# Replacements in an antibody Fv against a DUF2239 family protein

The target is a DUF2239 family protein from Pseudomonadota, possibly a single domain of it.

Target sequence: VRFLGQQPLHEVRQRQRRSQSGRARQAQERAYHFMNAMAGDLPGFEEATRALFAGDREGFAERIAGWPTDVREHAAWLASDGES

Starting heavy and light chains, each numbered sequentially: VH: QVQLQESGPGLVKPSETLSLTCTVSGGSISNRDDLWGWIRQPPGKGLEWIGSILVIGFEKYNPSLKSRVTISVDTSKNQFSLKMNSMTAADTAVYYCARAGRLYDSSGRRVSGKAFDYWGQGTLVTVSS VL: QSALTQPPSVSGAPGQRVAISCTGSSAYIGADRRVHWYQQLPRTAPKLLIYGNSNRPSGVPDRFSGSQSGTSASLVITGLQPEDEADYFCQSSGSSTLVLVFGTGTKVTVL

Predicted complex (target, then binder):
């Protein structure tokens, strides 16, 4: 086991991956819950949800492109929140 | 059964800020799919949507009121609140809090949280000097 | 001007049928914009009566029905009863599904 400072290097790498995955997952879950509340009866909801959780950003954008502007923009904003 | 109760002052002076709280019982405000809204009704007039909030941090307001309205959630108290600045006599109304929850049509498709299925009893707010 | 227009009043005798219209443009009523209806008994809070154009919540009698066609929606009350005397409001999303709009309201009088 290699160390970075006083922590094992494998724990540092694992913590970094969990932190990045955790934020991405939180963003996906927030976008999903918003969409479920506000877009669940819109065309392509199930396909957009699959693209969202697959991390398919282009597919997601395509599936929601026809949604009402406020719904589409907020869903996209929430989905990208964990990437910056 | 979900129950909602408005609380706050019944009398507000012109130019002051209205602050109302809605206490939720028989259910949890932490549900991320439920939309929590404020609606008002001037005496003898119709219903006006003020705004709504999702606990995930989404909020939307009536464009005619947006500049002076804030809605917030306190999940630790199971409450959500309305603040409305710069009150005038035209703002005299009964103020309701309400929830739009999960509802499904006959085909099993979700109605996207925009039908208010539970309402508070309402609280009259009078704006007078 | 309200985006959803209803007649100010309708009336009927007990046992009769009344219909309440809710009209708007395609920005407010259409295939992707669902209409909900609320009953407001005197001095009470509104109560959800019909959602998603035509669905009744538990506890709403089947003499209440809703429909939507084109840019218009309709609430029908059959077998009108004295306790149906109330104000009725339709509601939908505005030009954005995130902005909610109530109709102008209809007073139902039971003769």
């Amino acid at each position: 086991v290699r160390f970075l400072g006083q922590q094992p290097l494998h724990e540092v790498r694992q913590r970094q991956r969990r932190s990045q995955s955790g934020r991405a997952r939180q963003a996906q879950e927030r976008a999903y819950h918003f969409m479920n509340a506000m877009a669940g009866d819109l065309p392509g909801f199930e396909e957009a949800t699959r693209a969202l959780f697959a991390g398919d950003r282009e597919g997601f954008a395509e599936r929601i492109a026809g949604w009402p502007t406020d719904v589409r923009e907020h869903a996209a904003w929430l989905a990208s929140d964990g990437e910056s | 059964q979900v129950q909602l109760q408005e609380s706050g002052p019944g009398l507000v002076k012109p130019s002051e800020t209205l602050s109302l709280t809605c206490t939720v019982s028989g259910g949890s405000i932490s549900n991320r799919d439920d939309l929590w809204g404020w609606i008002r009704q001037p005496p003898g007039k119709g219903l006006e949507w003020i705004g709504s909030i999702l606990v995930i941090g989404f909020e939307k307001y009536n464009p005619s009121l947006k500049s002076r309205v804030t809605i917030s959630v306190d999940t630790s108290k199971n409450q959500f609140s309305l603040k409305m600045n710069s009150m005038t006599a035209a703002d005299t109304a009964v103020y309701y809090c309400a929830r739009a929850g999960r509802l499904y049509d006959s085909s099993g498709r979700r109605v996207s949280g925009k039908a208010f299925d539970y309402w508070g009893q309402g609280t009259l707010v009078t704006v007078s000097s | 001007q309200s985006a959803l227009t209803q007649p100010p009043s309708v009336s009927g005798a007990p046992g009769q049928r009344v219909a309440i219209s809710c009209t708007g443009s395609s920005a407010y009523i259409g295939a992707d914009r669902r209409v909900h209806w609320y009953q407001q008994l005197p001095r009470t809070a509104p109560k959800l009566l019909i959602y998603g154009n035509s669905n009744r919540p538990s506890g709403v009698p089947d003499r209440f029905s809703g429909s939507q066609s084109g840019t218009s929606a309709s609430l029908v009350i059959t077998g009108l009863q004295p306790e149906d005397e109330a104000d009725y409001f339709c509601q939908s999303s505005g030009s954005s599904t995130l902005v909610l709009v109530f109709g102008t309201g209809t007073k139902v009088t039971v003769l």

All structures and effects below are computed predictions, with no experimental confirmation.

## 1. Heavy L54->V/S112->G

Here heavy L54->V/S112->G is examined, and predicted binding is diminished. In CDR-H2, leucine 54 rests against the target's helical F34 and A37, whereas the shorter valine meets A37 and M38 and misses F34. In CDR-H3, glycine 112 gives up serine's contacts with target M38 and A39. Either loss could matter, and a new salt bridge from heavy R109 to target E46 does not compensate. The starting design remains the parent sequence, which changes only when a mutant improves on it.

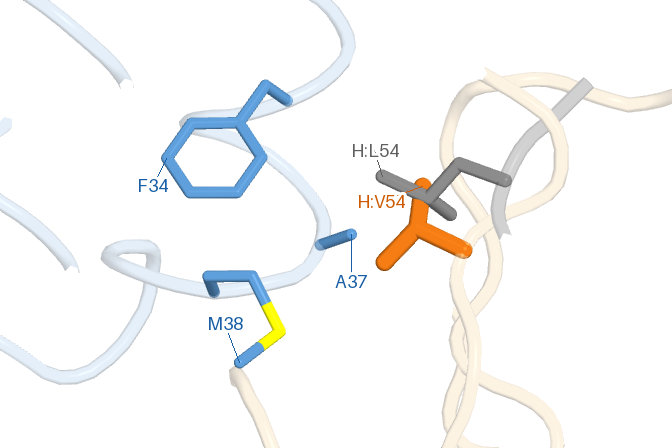
Heavy L54->V beside target F34, A37 and M38, with the old side chain gray, the new one orange and target residues blue. Here and below, any dashes link polar atoms that lie close in one sampled model; some don't hold up in repeat predictions, and the text doesn't count them.

## 2. Heavy S112->K/G113->P

Predicted affinity following heavy S112->K/G113->P turns out much lower. The mutant cannot be placed reliably on the target. Heavy G113 forms a backbone hydrogen bond with target A37, which proline, rigid and lacking an amide hydrogen, may disrupt. Lysine may also crowd the space beside target M38 and A39.

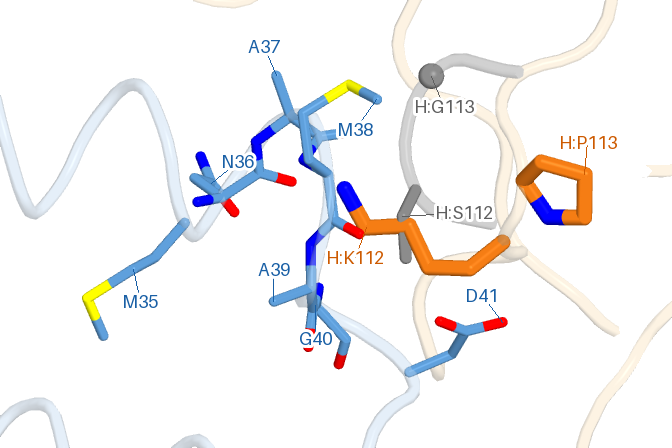
Heavy S112->K/G113->P laid onto the parent's pose, beside target M35 through D41.

## 3. Heavy I56->L/G57->T/R109->N

Grafting heavy I56->L/G57->T/R109->N onto the parent sequence leaves its modelled grip about the same. Leucine 56 loses isoleucine's contact with target F34 and the backbone hydrogen bond to target R30, but threonine 57 now reaches F34. Asparagine 109 drops arginine's hydrogen bond to the target D41 backbone. Gains and losses may cancel, and the replacements are not kept.

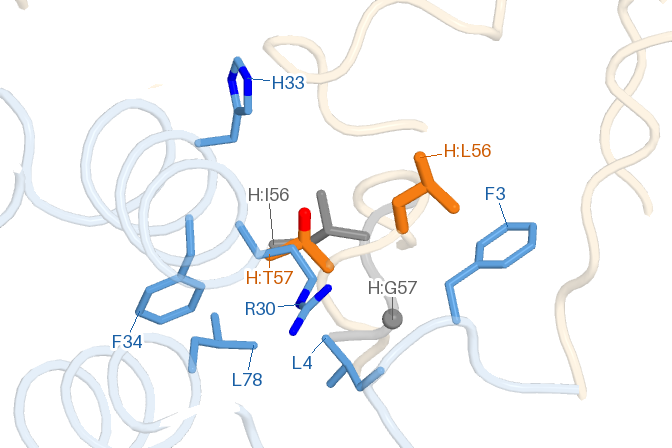
Heavy I56->L/G57->T near target R30, H33, F34 and L78.

## 4. Heavy L54->I/R110->Y and light T97->D

The predicted interaction between the target and the heavy L54->I/R110->Y, light T97->D mutant suffers greatly. No dependable complex emerges. In the parent sequence, these positions contact target F34 and A37, N36, and P68, respectively. With CDR-H2, CDR-H3 and CDR-L3 all altered, this mutant alone cannot identify the cause.

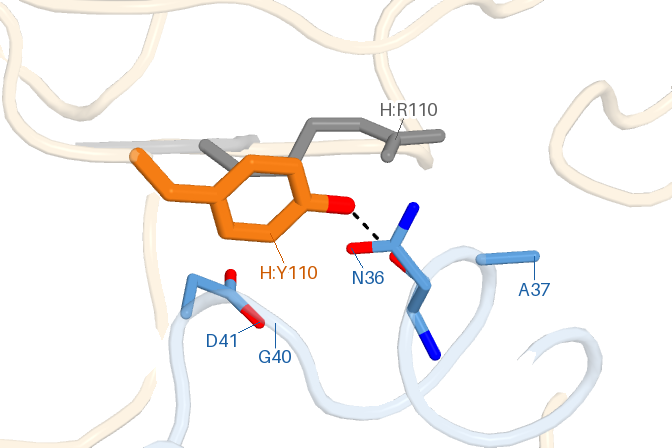
Heavy R110->Y near target N36, A37, G40 and D41.

## 5. Heavy D33->N/I56->V

With heavy D33->N/I56->V, computed binding deteriorates versus the parent sequence. In CDR-H1, asparagine 33 keeps aspartate's hydrogen bond to target N36 but loses the one to target H33. Valine 56, one carbon shorter than isoleucine, only grazes target F34 and lacks the backbone bond to R30. Both conservative replacements thus shed contacts along one target helix, which probably explains the decline.

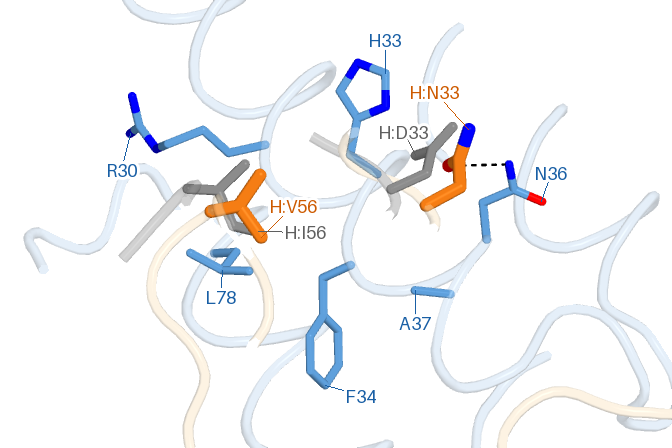
Heavy D33->N/I56->V beside target R30, H33, F34 and N36.

## 6. Heavy S112->E and light T97->I

After heavy S112->E and light T97->I, the expected affinity is far lower. The model finds no convincing arrangement. Glutamate would bring a long, negative side chain close to target D41, while isoleucine enlarges the residue lying against target P68. Crowding or repulsion is plausible, but neither replacement is isolated.

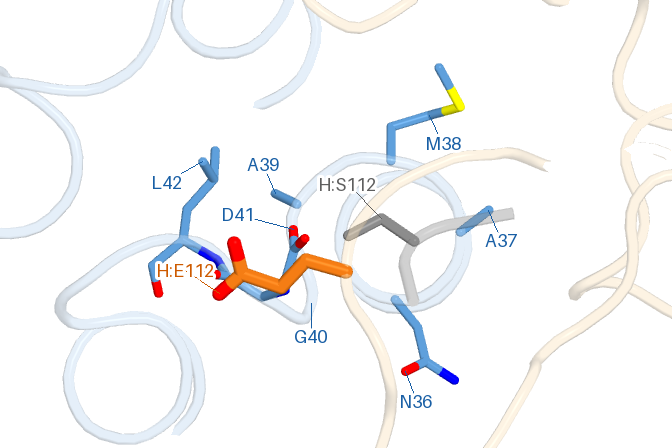
Heavy S112->E laid onto the parent's pose, near target M38, A39 and D41.

## 7. Heavy R110->Y

Here heavy R110->Y is examined alone, and predicted binding is sharply diminished. Arginine hydrogen-bonds to both the side chain and backbone of target N36, and the tyrosine mutant has no reliable placement. A stiff ring probably cannot reproduce arginine's flexible reach and multiple donors. This replacement could by itself account for the result of mutant 4.

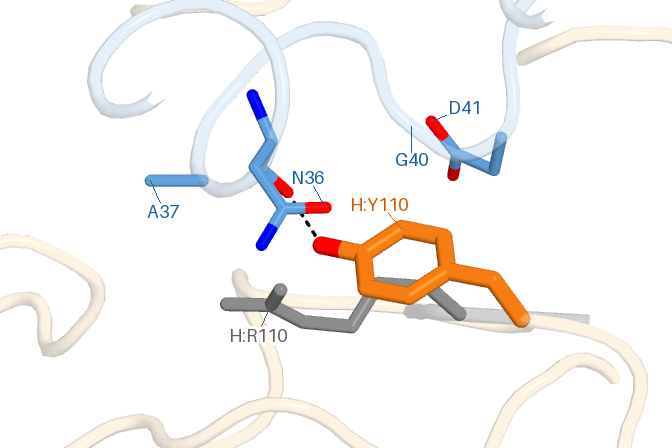
Heavy R110->Y with target N36, A37, G40 and D41.

## 8. Heavy L54->K

Computed affinity following heavy L54->K turns out far lower. No trustworthy complex is obtained. Leucine covers the nonpolar target residues F34 and A37, and burying lysine's charge there is likely to be costly.

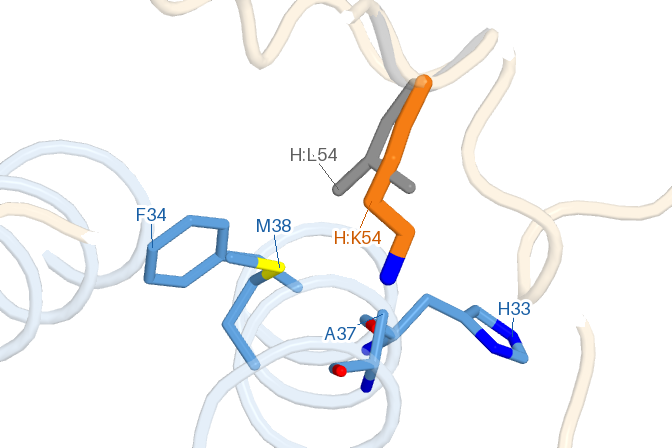
Heavy L54->K laid onto the parent's pose, facing target H33, F34, A37 and M38.

## 9. Heavy L54->G and light S96->G

Grafting heavy L54->G and light S96->G onto the parent sequence greatly loosens its predicted grip. The binding geometry becomes uncertain. The glycines remove both the leucine covering target F34 and A37 and the serine that hydrogen-bonds to target D70. They may also make both loops more flexible.

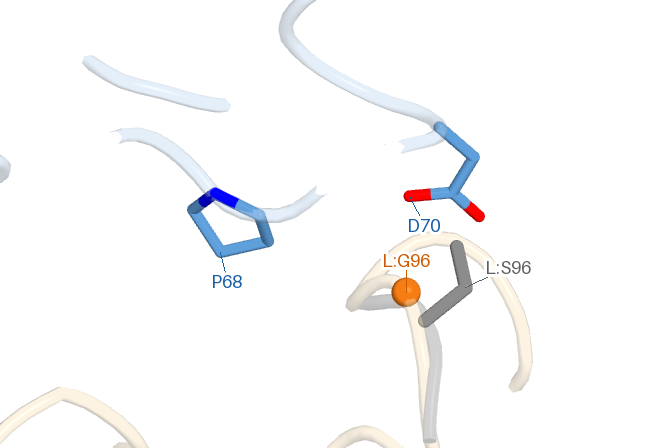
Light S96->G near target P68 and D70.

## 10. Heavy R32->L/L54->F/I56->T

The modelled interaction between the target and the heavy R32->L/L54->F/I56->T mutant benefits greatly. Leucine 32 gives up arginine's salt bridge to target E29 and hydrogen bond to H33, instead lying against R30 and H33. Phenylalanine 54 covers target F34 and A37 with a broader, aromatic surface. Threonine 56 leaves target R30 and F34 to hydrogen-bond with H74 and touch L78, and heavy F58 adds contacts with target D70 and V71.

Closer engagement of the target's D70 to L78 helical stretch may outweigh the hydrogen bonds to N36 that heavy D33 and R110 lose. The credit belongs to the three replacements together, and this mutant becomes the parent sequence.

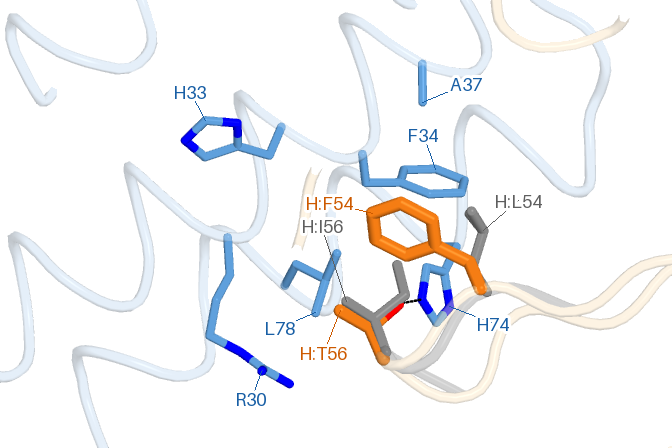
Heavy I56->T/L54->F, with the old binder laid onto the new pose, near target F34, A37, H74 and L78.

## 11. Heavy D33->S/S112->V/K114->L

With heavy D33->S/S112->V/K114->L, predicted binding holds roughly steady. Serine 33 loses the hydrogen bond to target H33. Leucine 114 still touches target M38 but cannot make lysine's bond to its backbone, and light R34 loses its salt bridge to target D41. Valine 112 settles against the target's loop residues G40 and D41, perhaps offsetting these losses. The parent sequence is retained.

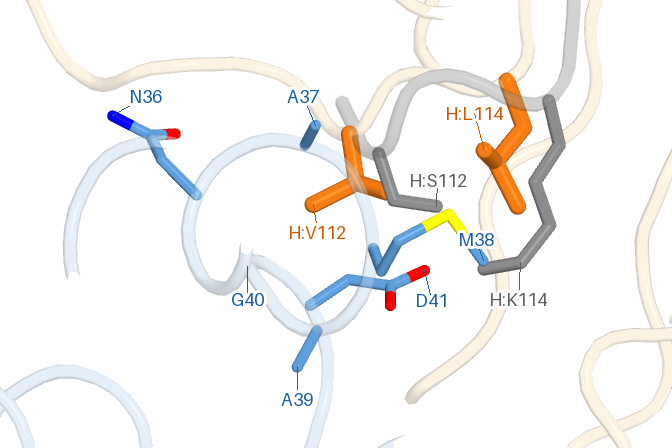
Heavy S112->V/K114->L beside target M38, G40 and D41.

## 12. Heavy E59->T

After heavy E59->T, the computed affinity is higher. Neither residue makes lasting contact with the target, so the effect appears indirect. Heavy F54 gains contact with target H33, and target D41 now forms salt bridges with heavy K114 and light R33 in place of light R34. Removing a negative charge may suit a site that carries D41, E46 and D70. The replacement joins the parent sequence.

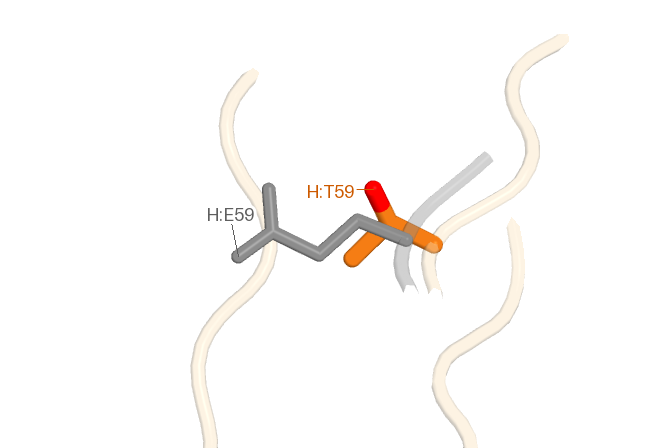
Heavy E59->T, with no target residue close enough to be drawn.

## 13. Light S96->G

Here light S96->G is examined, and predicted binding is strongly diminished. In this parent sequence, serine only brushes target P68, as does glycine, so the contacts do not explain the drop. Serine may help CDR-L3 hold its shape.

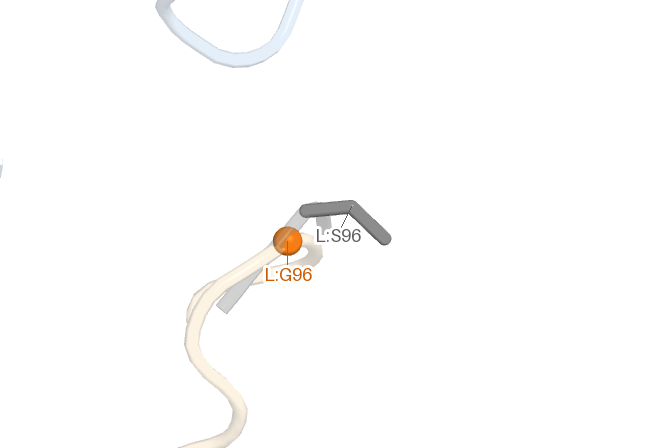
Light S96->G, with no target residue near enough to appear.

## 14. Heavy L32->I/F58->Y

Modelled affinity following heavy L32->I/F58->Y turns out much lower. The mutant has no well-defined position on the target. Heavy F58 nestles among target F34, M38, D70, V71 and H74, where an added hydroxyl may not fit. Isoleucine's branching could also disturb the contact of heavy position 32 with target H33.

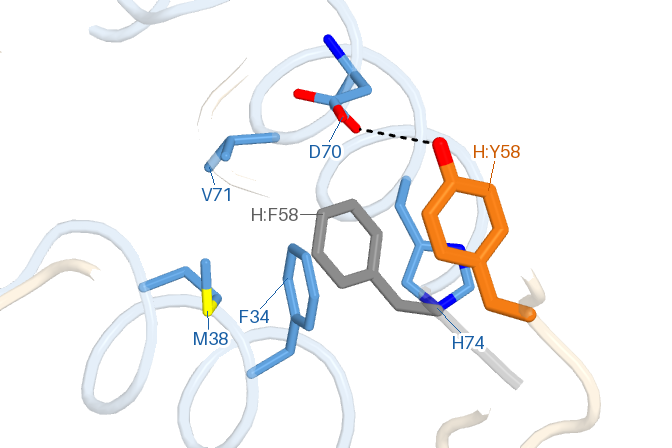
Heavy F58->Y among target F34, M38, D70, V71 and H74.

## 15. Heavy L35->M

Grafting heavy L35->M onto the parent sequence loosens its predicted grip. Leucine sits against target M38, whereas methionine only skims it. The branched side chain appears to fill this space better, and a new hydrogen bond from heavy S112 to the target N36 backbone does not make up the difference.

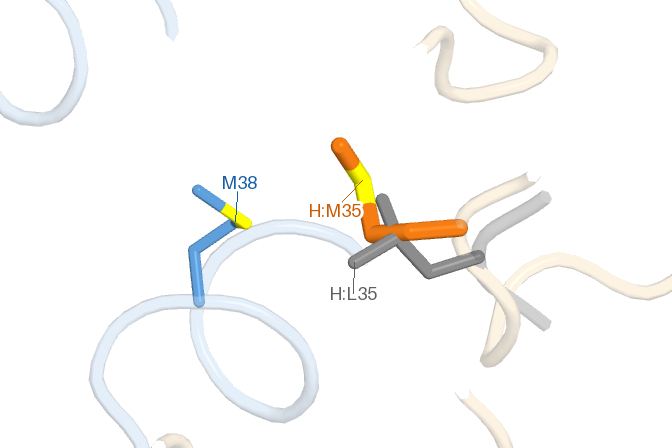
Heavy L35->M next to target M38.

## 16. Heavy R110->F and light L98->H

The computed interaction between the target and the heavy R110->F, light L98->H mutant suffers badly. Phenylalanine keeps contact with target N36 and adds G40. Histidine hydrogen-bonds to the target M38 backbone and reaches V71, but loses leucine's contact with L42. Light R33 also loses its salt bridge to target D41. The cause may be a polar ring in a nonpolar patch or, echoing mutant 7, an aromatic at heavy position 110.

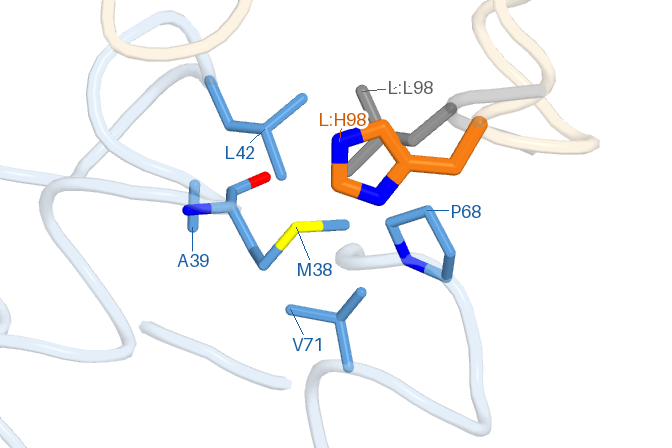
Light L98->H among target M38, L42, P68 and V71.

## 17. Heavy F54->H/R102->L

With heavy F54->H/R102->L, predicted binding improves over the parent sequence. Histidine keeps a flat ring against target F34 but releases H33 and A37. Leucine 102, in CDR-H3, just reaches target N36, where arginine had no stable contact. Nearby, heavy L35 takes up target A37, heavy R110 shifts from target N36 to hydrogen-bond with Y32, and heavy S112 bonds to the N36 backbone. This rearrangement may underlie the gain, and both replacements are carried forward.

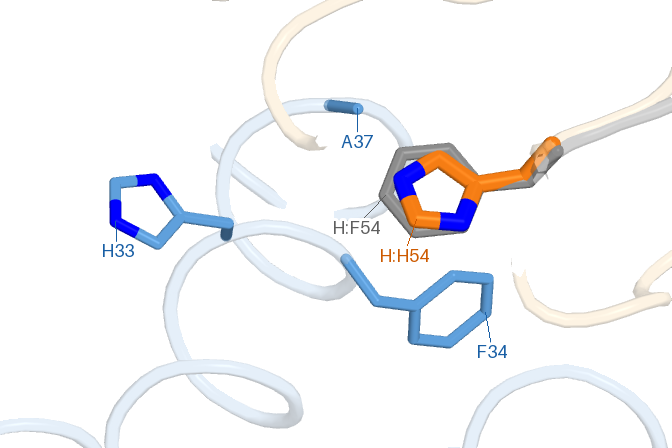
Heavy F54->H facing target H33, F34 and A37.

## 18. Heavy L35->A/T56->I/K114->N

After heavy L35->A/T56->I/K114->N, the expected affinity is far lower. Alanine is too short to maintain leucine's contacts with target A37 and M38. Isoleucine touches target R30, F34 and L78 but cannot hydrogen-bond to H74. Asparagine loses lysine's bond to the target M38 backbone and its salt bridge to D41. These losses probably outweigh new backbone hydrogen bonds from light S96 and L98 to target T69 and D70.

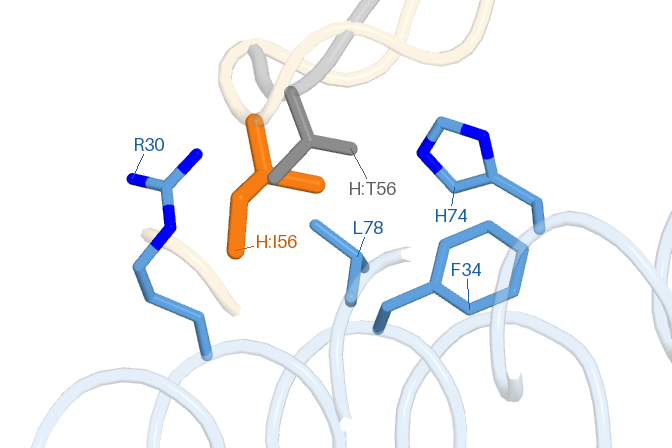
Heavy T56->I near target R30, F34, H74 and L78.

## What the target favors

The best design is mutant 17, which carries heavy R32->L/L54->H/I56->T/E59->T/R102->L. It is predicted to bind far better than the starting design, with a confidently modelled interface.

Its sequence: VH: QVQLQESGPGLVKPSETLSLTCTVSGGSISNLDDLWGWIRQPPGKGLEWIGSIHVTGFTKYNPSLKSRVTISVDTSKNQFSLKMNSMTAADTAVYYCARAGLLYDSSGRRVSGKAFDYWGQGTLVTVSS VL: QSALTQPPSVSGAPGQRVAISCTGSSAYIGADRRVHWYQQLPRTAPKLLIYGNSNRPSGVPDRFSGSQSGTSASLVITGLQPEDEADYFCQSSGSSTLVLVFGTGTKVTVL

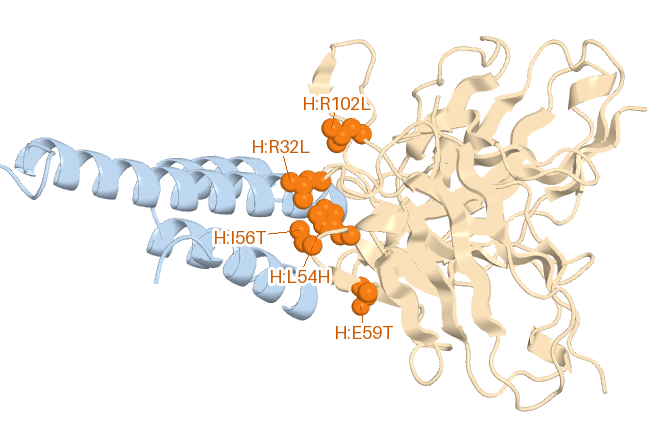
The final complex, with the target pale blue, the binder pale orange and side chains that differ from the start as orange spheres.

The predictions favor close, largely nonpolar coverage of target F34, A37 and M38. Heavy L35 and F58 and light L98 surround M38, while heavy position 54 does best with a flat ring, histidine or phenylalanine, against F34. At the edges, the best design places heavy L32 against target R30 and H33, and heavy T56 offers a small hydrogen-bonding side chain to target H74.

Around this core, the predictions favor positive partners for the target's acidic residues: heavy K60 for D70, heavy R109 for E46, and heavy K114 and light R33 for D41. They also favor arginine at heavy 110, a compact residue at heavy 112, threonine over glutamate at heavy 59 and serine at light 96.

The clearest replacements to avoid, each tested alone, are lysine at heavy 54, tyrosine at heavy 110, glycine at light 96 and methionine at heavy 35. Long charged residues at heavy 112, proline at heavy 113, tyrosine at heavy 58 and histidine at light 98 also look unfavorable, though each is seen only in combination.